# Mutating an antibody Fv against a bacterial sugar transporter

The starting design was an antibody Fv set against the PTS N-acetylglucosamine transporter subunit IIBC from Lactobacillaceae, or possibly one domain of it. All structures and binding effects described here were computed, not measured.

Target: MWVNMKRIIIVTHKKLALGLQDSLNFFTNMNDQITAIPAYEHDDNQFPDEIIKKKIVEFKNNNDQIFILTDLLGGSVNQHILKFVDNNTFVITGVNLPLALSILLSPYEYLTLNQVQKVVSEAKEQIILMNTYNSPNSEDDE

Starting design: VH: QVQLQESGPGLVAPSQSLSITCTVSGFYLKIYIMNWVRQPPGKGLEWLGMILFTEAQQYNSALKSRLSISKDNSKSQVFLKMNSLHTDDTARYYCARMDKLALDYWGQGTTLTVSS VL: DIVLTQSPASLSASVGETVTITCRASGNSDKKLAWYQQKQGKSPQLLVYYADKLADGVPSRFSGSGSGTQYSLKINSLQPDDFGSYYCQHGFLRPPTFGGGTKLEIK

Folding the sequences together gives this model.
């Protein structure tokens, strides 16, 4: 299946999306593939539906594959975004930096459902309680 | 003390496949990006590919169709596979750890000779 | 992809001299640039990361500089142990390619 490129849209409560974009660009210089949309910034309850819809339409018109990355599973951000799901649009909640990096840096031009499921599974494994996960470089000191 | 050690077949005939293993110690492989680099005799360094901490991979575009990188975090091993070898694939092959967007530790390298 | 062009390709110098090696990027590398030293028959070793930060254990006579598309490695008071090959590499993860190298030889 041919797609033009992969696009990431990060939609979060407040500025988390901007921070993730800043970090992603630090590692990749791929800002042209990243759209960060902080919700509820200056409007107490206004979700930015029209901004998001415009971006999704723009990217669909370019035959892009779209990944919408959100923060909270049960939050209103996810509820607003789910209406945009289709064949080339994946919605993933609980975004972390490893998830977004893996999508951006994937060697595949198109990610299948199975490949997206694997990326999600691997990103979850990067959340580690380090108190019980000893570093091989740890040196005990007397 | 971070250590990386490559091991490979040494001598391989053309059209066959290469498999090289990088065994690491002194750090958690799972949380680092690992790179493969080669150097033909008398020539410069050529980046081959990398594997992210999430096992996502990137490859040198000229070699992408012949390369595969994988890892086993539980064994602290990174693997490089290259298919359809040519004599100009003769080189020293290195694995290297990435930190601060630079390759801070390198293995000794292992020499591959592709000869009929 | 960012292409790195190193100059000069080779350089002869005497012990005690100061030398400068340059690395030009085909696009803005935003100081994500590293320098490596490779002595004959040895693995490369990191000298500089983020364009101007010295790696641990590297003598202060080495220094990196630059921004945007232009970067340099300077070696003050050249020592006998400094002869070998030097490589730049851009550090963005799309992909991190190397320059062609500079061979530094004793005059």
């Amino acid at each position: 299946m041919w797609v033009n490129m992969k696009r990431i849209i990060i939609v979060t409560h407040k500025k988390l999306a901007l921070g993730l974009q800043d970090s992603l660009n630090f590692f990749t210089n791929m800002n042209d593939q990243i759209t960060a949309i902080p919700a509820y910034e200056h409007d107490d309850n206004q979700f930015p539906d029209e901004i998001i819809k415009k971006k999704i339409v723009e990217f669909k018109n370019n035959n892009d594959q779209i990944f919408i990355l959100t923060d909270l599973l049960g939050g209103s951000v996810n509820q607003h975004i789910l209406k945009f799901v289709d064949n080339n649009t994946f919605v993933i909640t609980g975004v972390n930096l490893p998830l977004a990096l893996s999508i951006l840096l994937s060697p595949y031009e198109y990610l299948t459902l199975n490949q997206v499921q694997k990326v999600v599974s691997e990103a979850k494994e990067q959340i580690i309680l380090m108190n019980t996960y000893n570093s091989p470089n740890s040196e005990d000191d007397e | 003390q971070v250590q990386l050690q490559e091991s490979g077949p040494g001598l391989v005939a053309p059209s066959q496949s290469l498999s090289i293993t990088c065994t690491v110690s002194g750090f958690y492989l799972k949380i680092y990006i690992m790179n493969w680099v080669r150097q033909p005799p008398g020539k410069g360094l050529e980046w081959l590919g990398m594997i992210l901490f999430t096992e996502a991979q990137q490859y040198n575009s000229a070699l992408k169709s012949r390369l595969s990188i994988s890892k086993d975090n539980s064994k602290s091993q990174v693997f490089l596979k290259m298919n359809s070898l040519h004599t100009d694939d003769t080189a020293r092959y290195y694995c290297a750890r990435m930190d601060k967007l630079a390759l801070d530790y390198w293995g000794q390298g292992t020499t591959l000779t592709v000869s009929s | 992809d960012i292409v790195l062009t190193q100059s000069p390709a080779s350089l002869s110098a005497s012990v005690g001299e100061t030398v400068t090696i340059t690395c030009r990027a085909s696009g803005n590398s935003d100081k994500k640039l590293a320098w490596y030293q490779q002595k004959q028959g040895k693995s490369p070793q990191l000298l500089v990361y983020y364009a101007d930060k010295l790696a641990d254990g590297v003598p202060s006579r080495f220094s990196g500089s630059g921004s945007g598309t232009q970067y340099s490695l300077k070696i003050n008071s050249l020592q006998p142990d400094d002869f070998g090959s030097y490589y730049c590499q851009h550090g963005f993860l799309r992909p991190p390619t190397f320059g062609g190298g500079t061979k530094l030889e004793i005059k």

Heavy- and light-chain residues carry the prefixes H: and L:, and target residues have none. Numbering is sequential along each chain.

CDR-H2 lay against the target's helices, with H:F53 on P98, L101 and Q126. In CDR-H1, H:K30 formed a salt bridge with E125, and H:Y28 hydrogen-bonded to the backbone of Y133 through S135. The light chain covered F26 through M30, with help from H:L101 in CDR-H3. This design served as the first lead.

## H:Y28I, H:E55K, H:L101I and L:R94S

Against the current lead, this mutant was predicted to lose heavily on affinity. H:E55K removed a like-charge pairing with E122, but the other mutations replaced side chains resting on Y133, F27 and M30. No reliable pose emerged, so the cause could not be located.

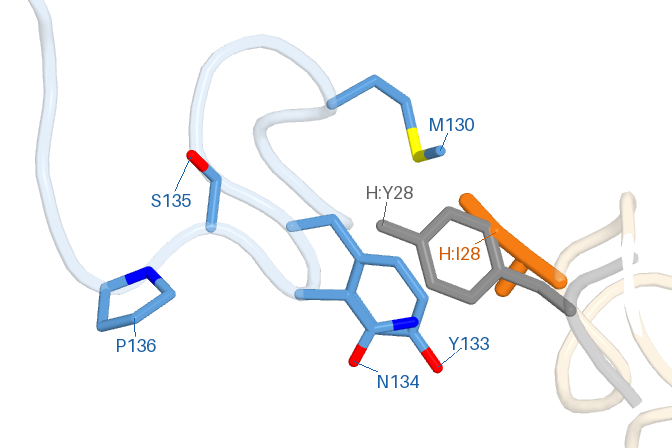
H:Y28I beside M130 and Y133 through P136, with the old side chain gray, the new one orange and target residues blue. The close-ups each come from a single predicted structure, whose polar contacts are dashed; the text counts only contacts that most of the models share.

## H:F27Y, H:Y28K and H:F53L

The computed consequence of these mutations was greatly weakened binding. H:F27 had no steady contact, whereas H:Y28 and H:F53 each rested on several target residues. Losing both rings may explain why the mutant found no dependable placement.

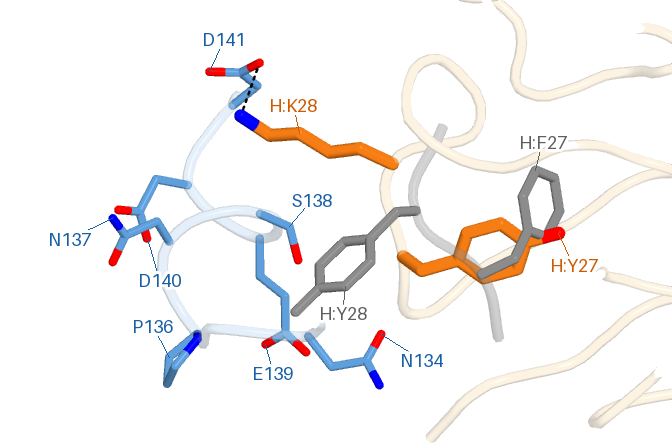
H:Y28K and H:F27Y with N134 and P136 through D141.

## H:T54I, L:F92D, L:L93F and L:P95G

On the target, this combination was a predicted improvement, and it became the current lead. H:I54 gave up threonine's hydrogen bond to S102 and packed against L101 and S102, plausibly suiting that largely nonpolar patch. L:F93 kept the backbone hydrogen bond to F27 and extended its packing to L101.

L:D92 only grazed T28 and N29, where phenylalanine had packed, and L:G95 made no steady contact. Nearby, H:L101 and L:K32 gained contacts with F26. No single mutation could take the credit.

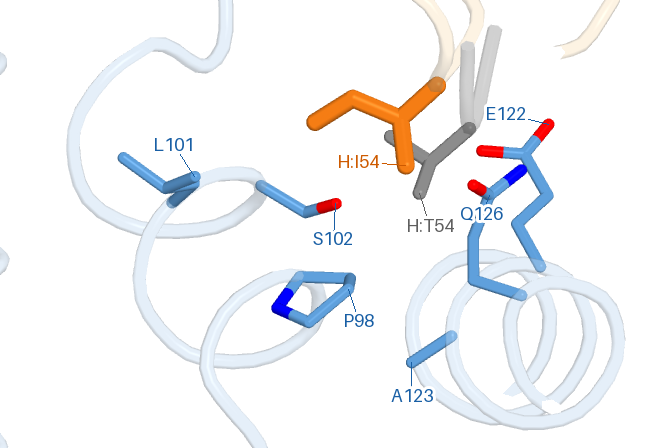
H:T54I among P98, L101, S102, E122 and Q126.

## H:F27W, H:Y28N, L:F93I and L:R94Y

Given these mutations, the mutant was expected to fall far short of the current lead. It had no credible pose. Aromatic packing was removed at both H:28 and L:93, while bulkier rings arrived at H:27 and L:94. Either kind of change could have disrupted the fit.

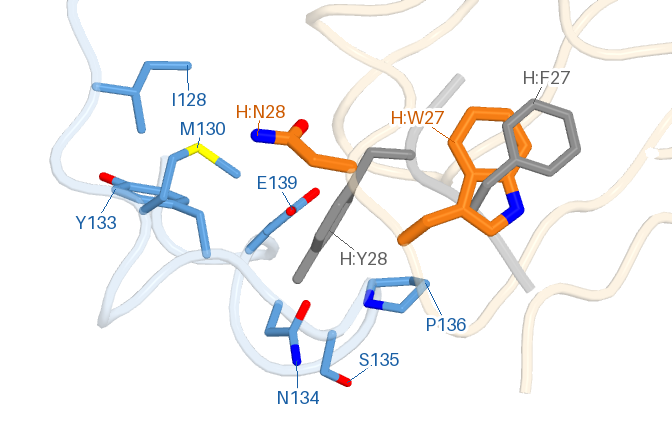
H:Y28N and H:F27W near M130 and Y133 through P136.

## H:A56V, L:D30K and L:P96V

This mutant was predicted to gain affinity and took over as the current lead. Valine at H:56 packed on L105, which alanine had hardly reached, although L:F93 lost its own contact there. L:D30 had only brushed F26, while the longer lysine hydrogen-bonded to N29. L:V96 made no steady contact. Extra reach at H:56 and L:30 was a plausible source of the gain.

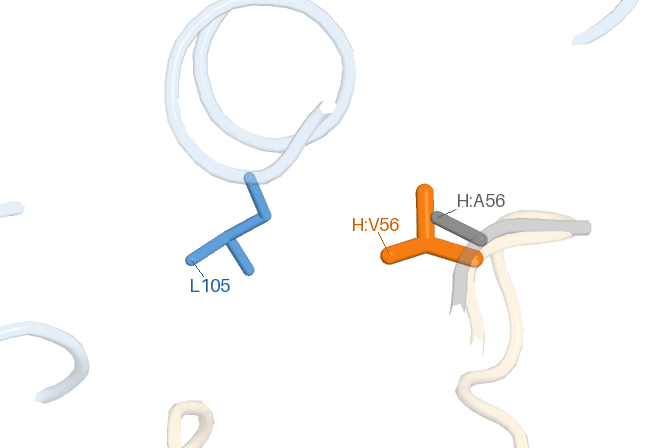
H:A56V next to L105.

## H:Y28F and L:F93R

Against the current lead, this pair lost badly on predicted affinity, with no trustworthy pose. H:Y28, by now packing only on Y133, lost just its hydroxyl. L:F93R put a charge where a ring had met F27 and L101, chemically the likelier problem, though the two were not separated.

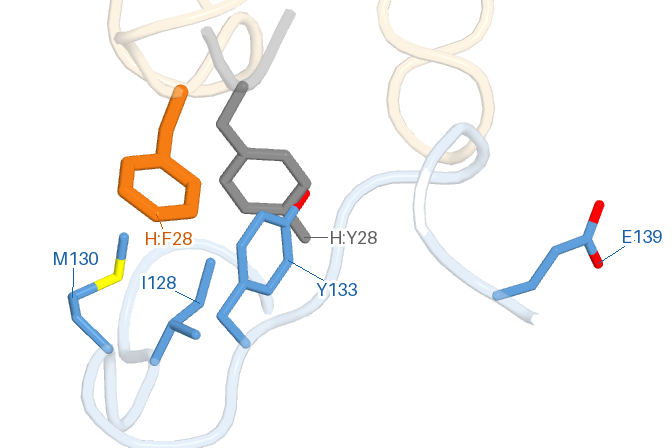
H:Y28F with I128, M130, Y133 and E139.

## H:F53V, H:L101Y and L:D92E

The modelled consequence was much weaker binding, and the complex could not be placed with confidence. Valine may have been too small to span P98, L101 and Q126, while tyrosine may have crowded F26 and F27, where H:L101 had fitted. L:D92E lengthened a side chain that had made only slight contact.

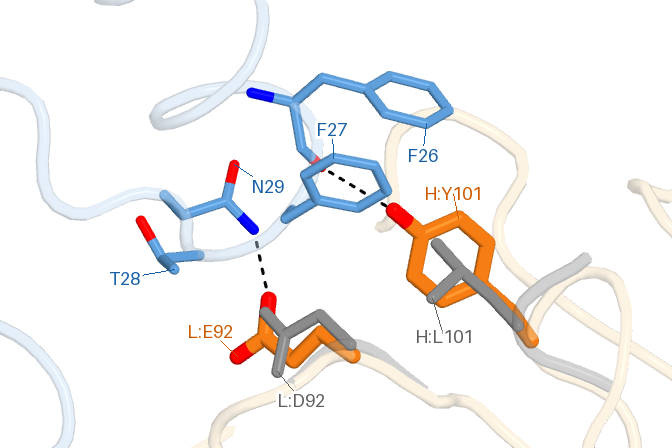
H:L101Y and L:D92E beside F26 through N29.

## H:K30Q, H:F53V and H:I54L

These mutations amounted to a large predicted impairment. Neutral H:Q30 lost the salt bridge to E125. H:V53 retained only Q126, and H:L54 left P98, L101 and S102 for E122 and Q126. CDR-H2 had apparently slipped off its nonpolar patch.

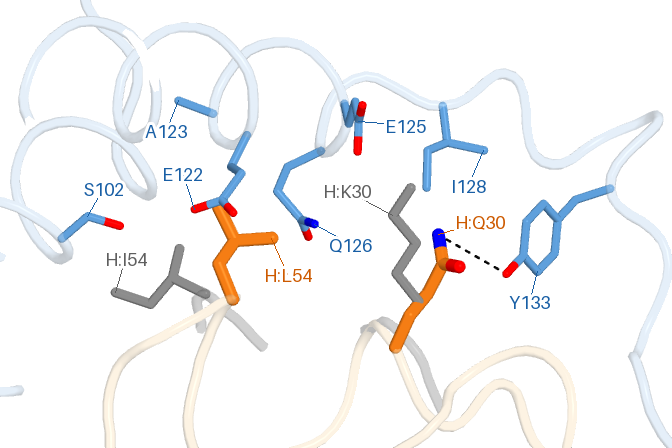
H:I54L and H:K30Q with S102, E122, E125, Q126 and I128.

## H:I54P and H:Q58R

With this pair, the mutant was expected to bind less well than the current lead. Proline, which constrains the backbone, lost isoleucine's packing and merely skimmed E122. H:R58 brushed L105 just as glutamine had, so the contacts pointed toward H:54.

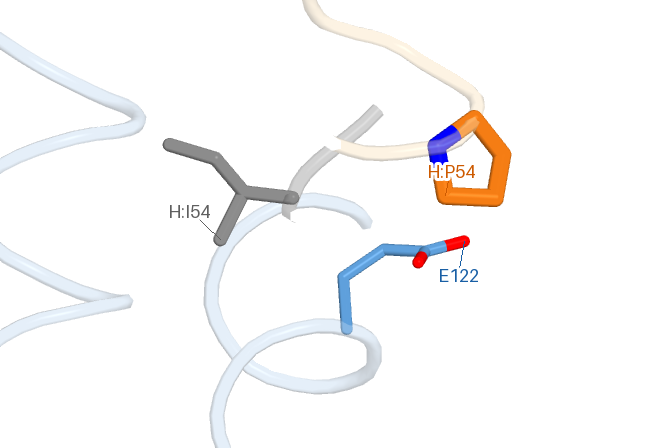
H:I54P near E122, with the old binder laid onto the new pose.

## H:I54T and H:E55G

This mutant was predicted to lose affinity. Threonine recovered its hydrogen bond to S102 but lacked isoleucine's packing, and H:G55 lost touch with E122. Neither that bond nor a new one from H:Q58 to the L105 backbone seemed to compensate.

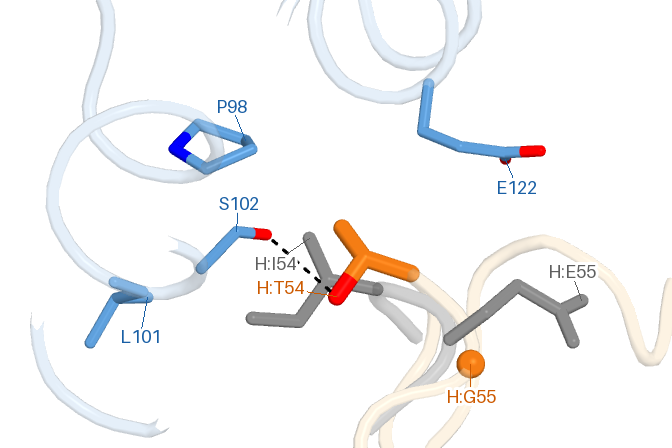
H:I54T and H:E55G with P98, L101, S102 and E122.

## H:I31F, L:F93W and L:R94Y

Against the current lead, this mutant fared far worse on computed affinity. Each mutation brought more bulk: H:31 near Q126, L:93 against F27 and L101, and L:94 against T28 and M30. Crowding was possible, but there was no convincing pose in which to check.

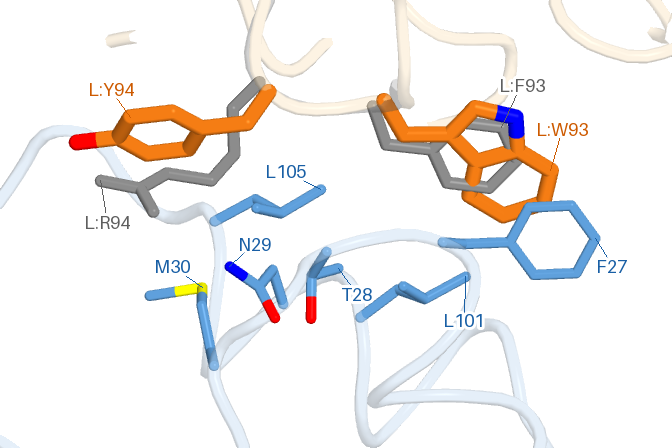
L:F93W and L:R94Y with F27 through M30, L101 and L105.

## H:I54W and L:Y50L

The predicted consequence was weakened binding. Tryptophan lay on E122 instead of P98, L101 and S102, perhaps because it was too large for isoleucine's place. L:L50 still packed on F26, but L:R94 lost contact with T28.

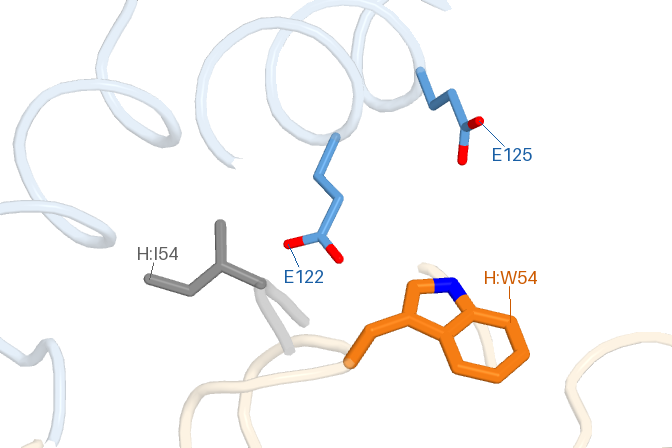
H:I54W near E122 and E125, with the old binder laid onto the new pose.

## H:K30R, H:Q58P and L:K32R

On the target, this set was a computed impairment. H:R30 kept the positive charge but bonded to the backbone of E125 instead of forming the salt bridge, suggesting that geometry mattered along with charge. H:P58 lost a faint contact with L105, while L:R32 engaged F26 as lysine had.

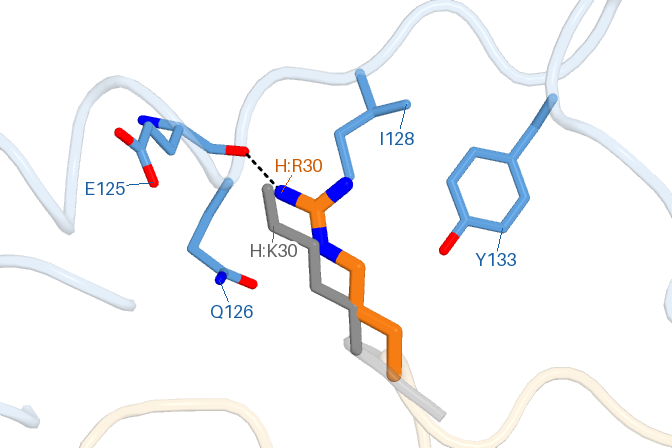
H:K30R with E125, Q126, I128 and Y133.

## H:K30G, H:I54S and L:F93L

Given these smaller side chains, binding was expected to fall well below that of the current lead. H:G30 and H:S54 made backbone hydrogen bonds to Q126 and E122, but the salt bridge and isoleucine's packing were gone. L:L93 preserved phenylalanine's contacts, making the heavy-chain losses the more evident explanation.

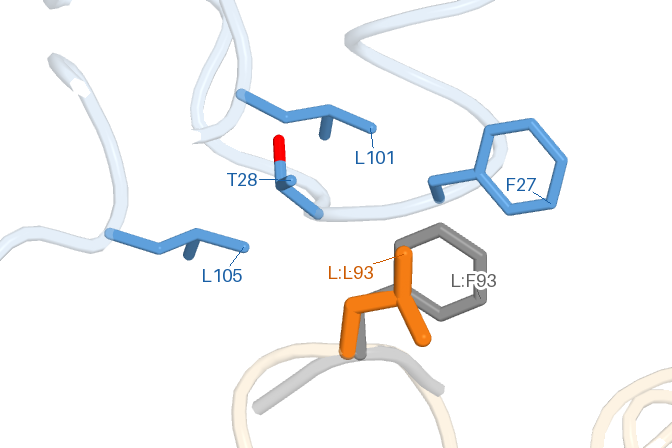
L:F93L with F27, T28, L101 and L105.

## H:I33S and H:K100R

This mutant was predicted to gain affinity and became the current lead. Neither position touched the target steadily, before or after, so the contacts did not explain the gain. An indirect effect on loop shape was conceivable.

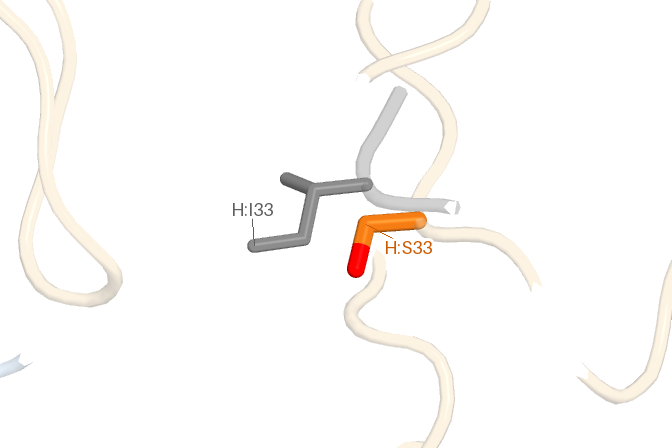
H:I33S, with no target residue close enough to be drawn.

## H:I31L, H:I54F, L:K32R and L:Y50L

Against the current lead, this mutant lost on predicted affinity. H:F54 packed on L101, S102 and L105, but H:F53 lost P98 and Q126, and H:K30 lost its salt bridge. The added ring may have displaced its neighbors. H:L31 only grazed M130, while both light-chain replacements stayed on F26 and L:R32 added a bond to the N25 backbone.

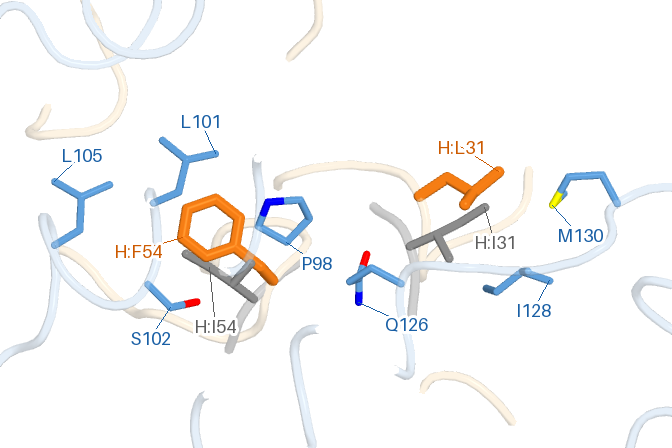
H:I54F and H:I31L with P98, L101, S102, L105, Q126 and M130.

## What the predictions favor for this target

The best design carried H:I33S, H:T54I, H:A56V, H:K100R, L:D30K, L:F92D, L:L93F, L:P95G and L:P96V. Its predicted binding was far better than the starting design's, with moderate confidence in the interface.

Final design: VH: QVQLQESGPGLVAPSQSLSITCTVSGFYLKIYSMNWVRQPPGKGLEWLGMILFIEVQQYNSALKSRLSISKDNSKSQVFLKMNSLHTDDTARYYCARMDRLALDYWGQGTTLTVSS VL: DIVLTQSPASLSASVGETVTITCRASGNSKKKLAWYQQKQGKSPQLLVYYADKLADGVPSRFSGSGSGTQYSLKINSLQPDDFGSYYCQHGDFRGVTFGGGTKLEIK

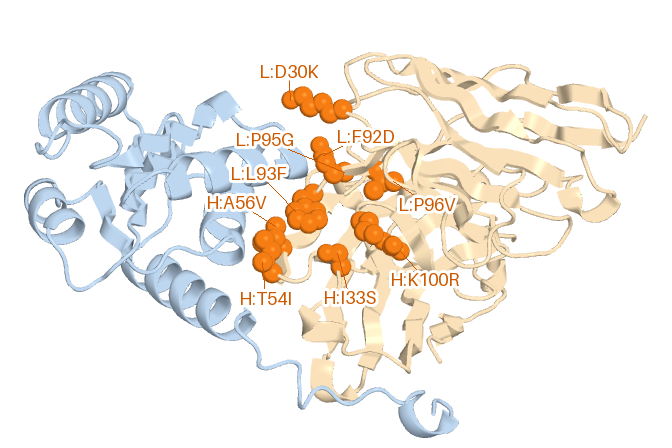
The whole final complex, with the target pale blue, the binder pale orange and side chains that differ from the start as orange spheres.

Because mutations always came in groups, individual preferences remain inferences. The predictions favor well-fitted nonpolar side chains on the helical patch: phenylalanine at H:53 against P98, L101 and Q126, isoleucine at H:54 against P98, L101 and S102, and valine at H:56 against L105.

Around F26 and F27, they favor H:L101, L:Y50 and L:K32, with L:F93 bridging F27 and L101 and bonding to the F27 backbone. At the edges, they favor lysine at H:30 for E125, lysine at L:30 for N29, tyrosine at H:28 for Y133, and arginine at L:94 along T28 and M30.

The changes to avoid are replacing H:Y28 or H:F53, giving up the E125 salt bridge, and exchanging H:I54 or L:F93 for polar or bulkier side chains. Every mutant that did any of these was predicted to bind less well.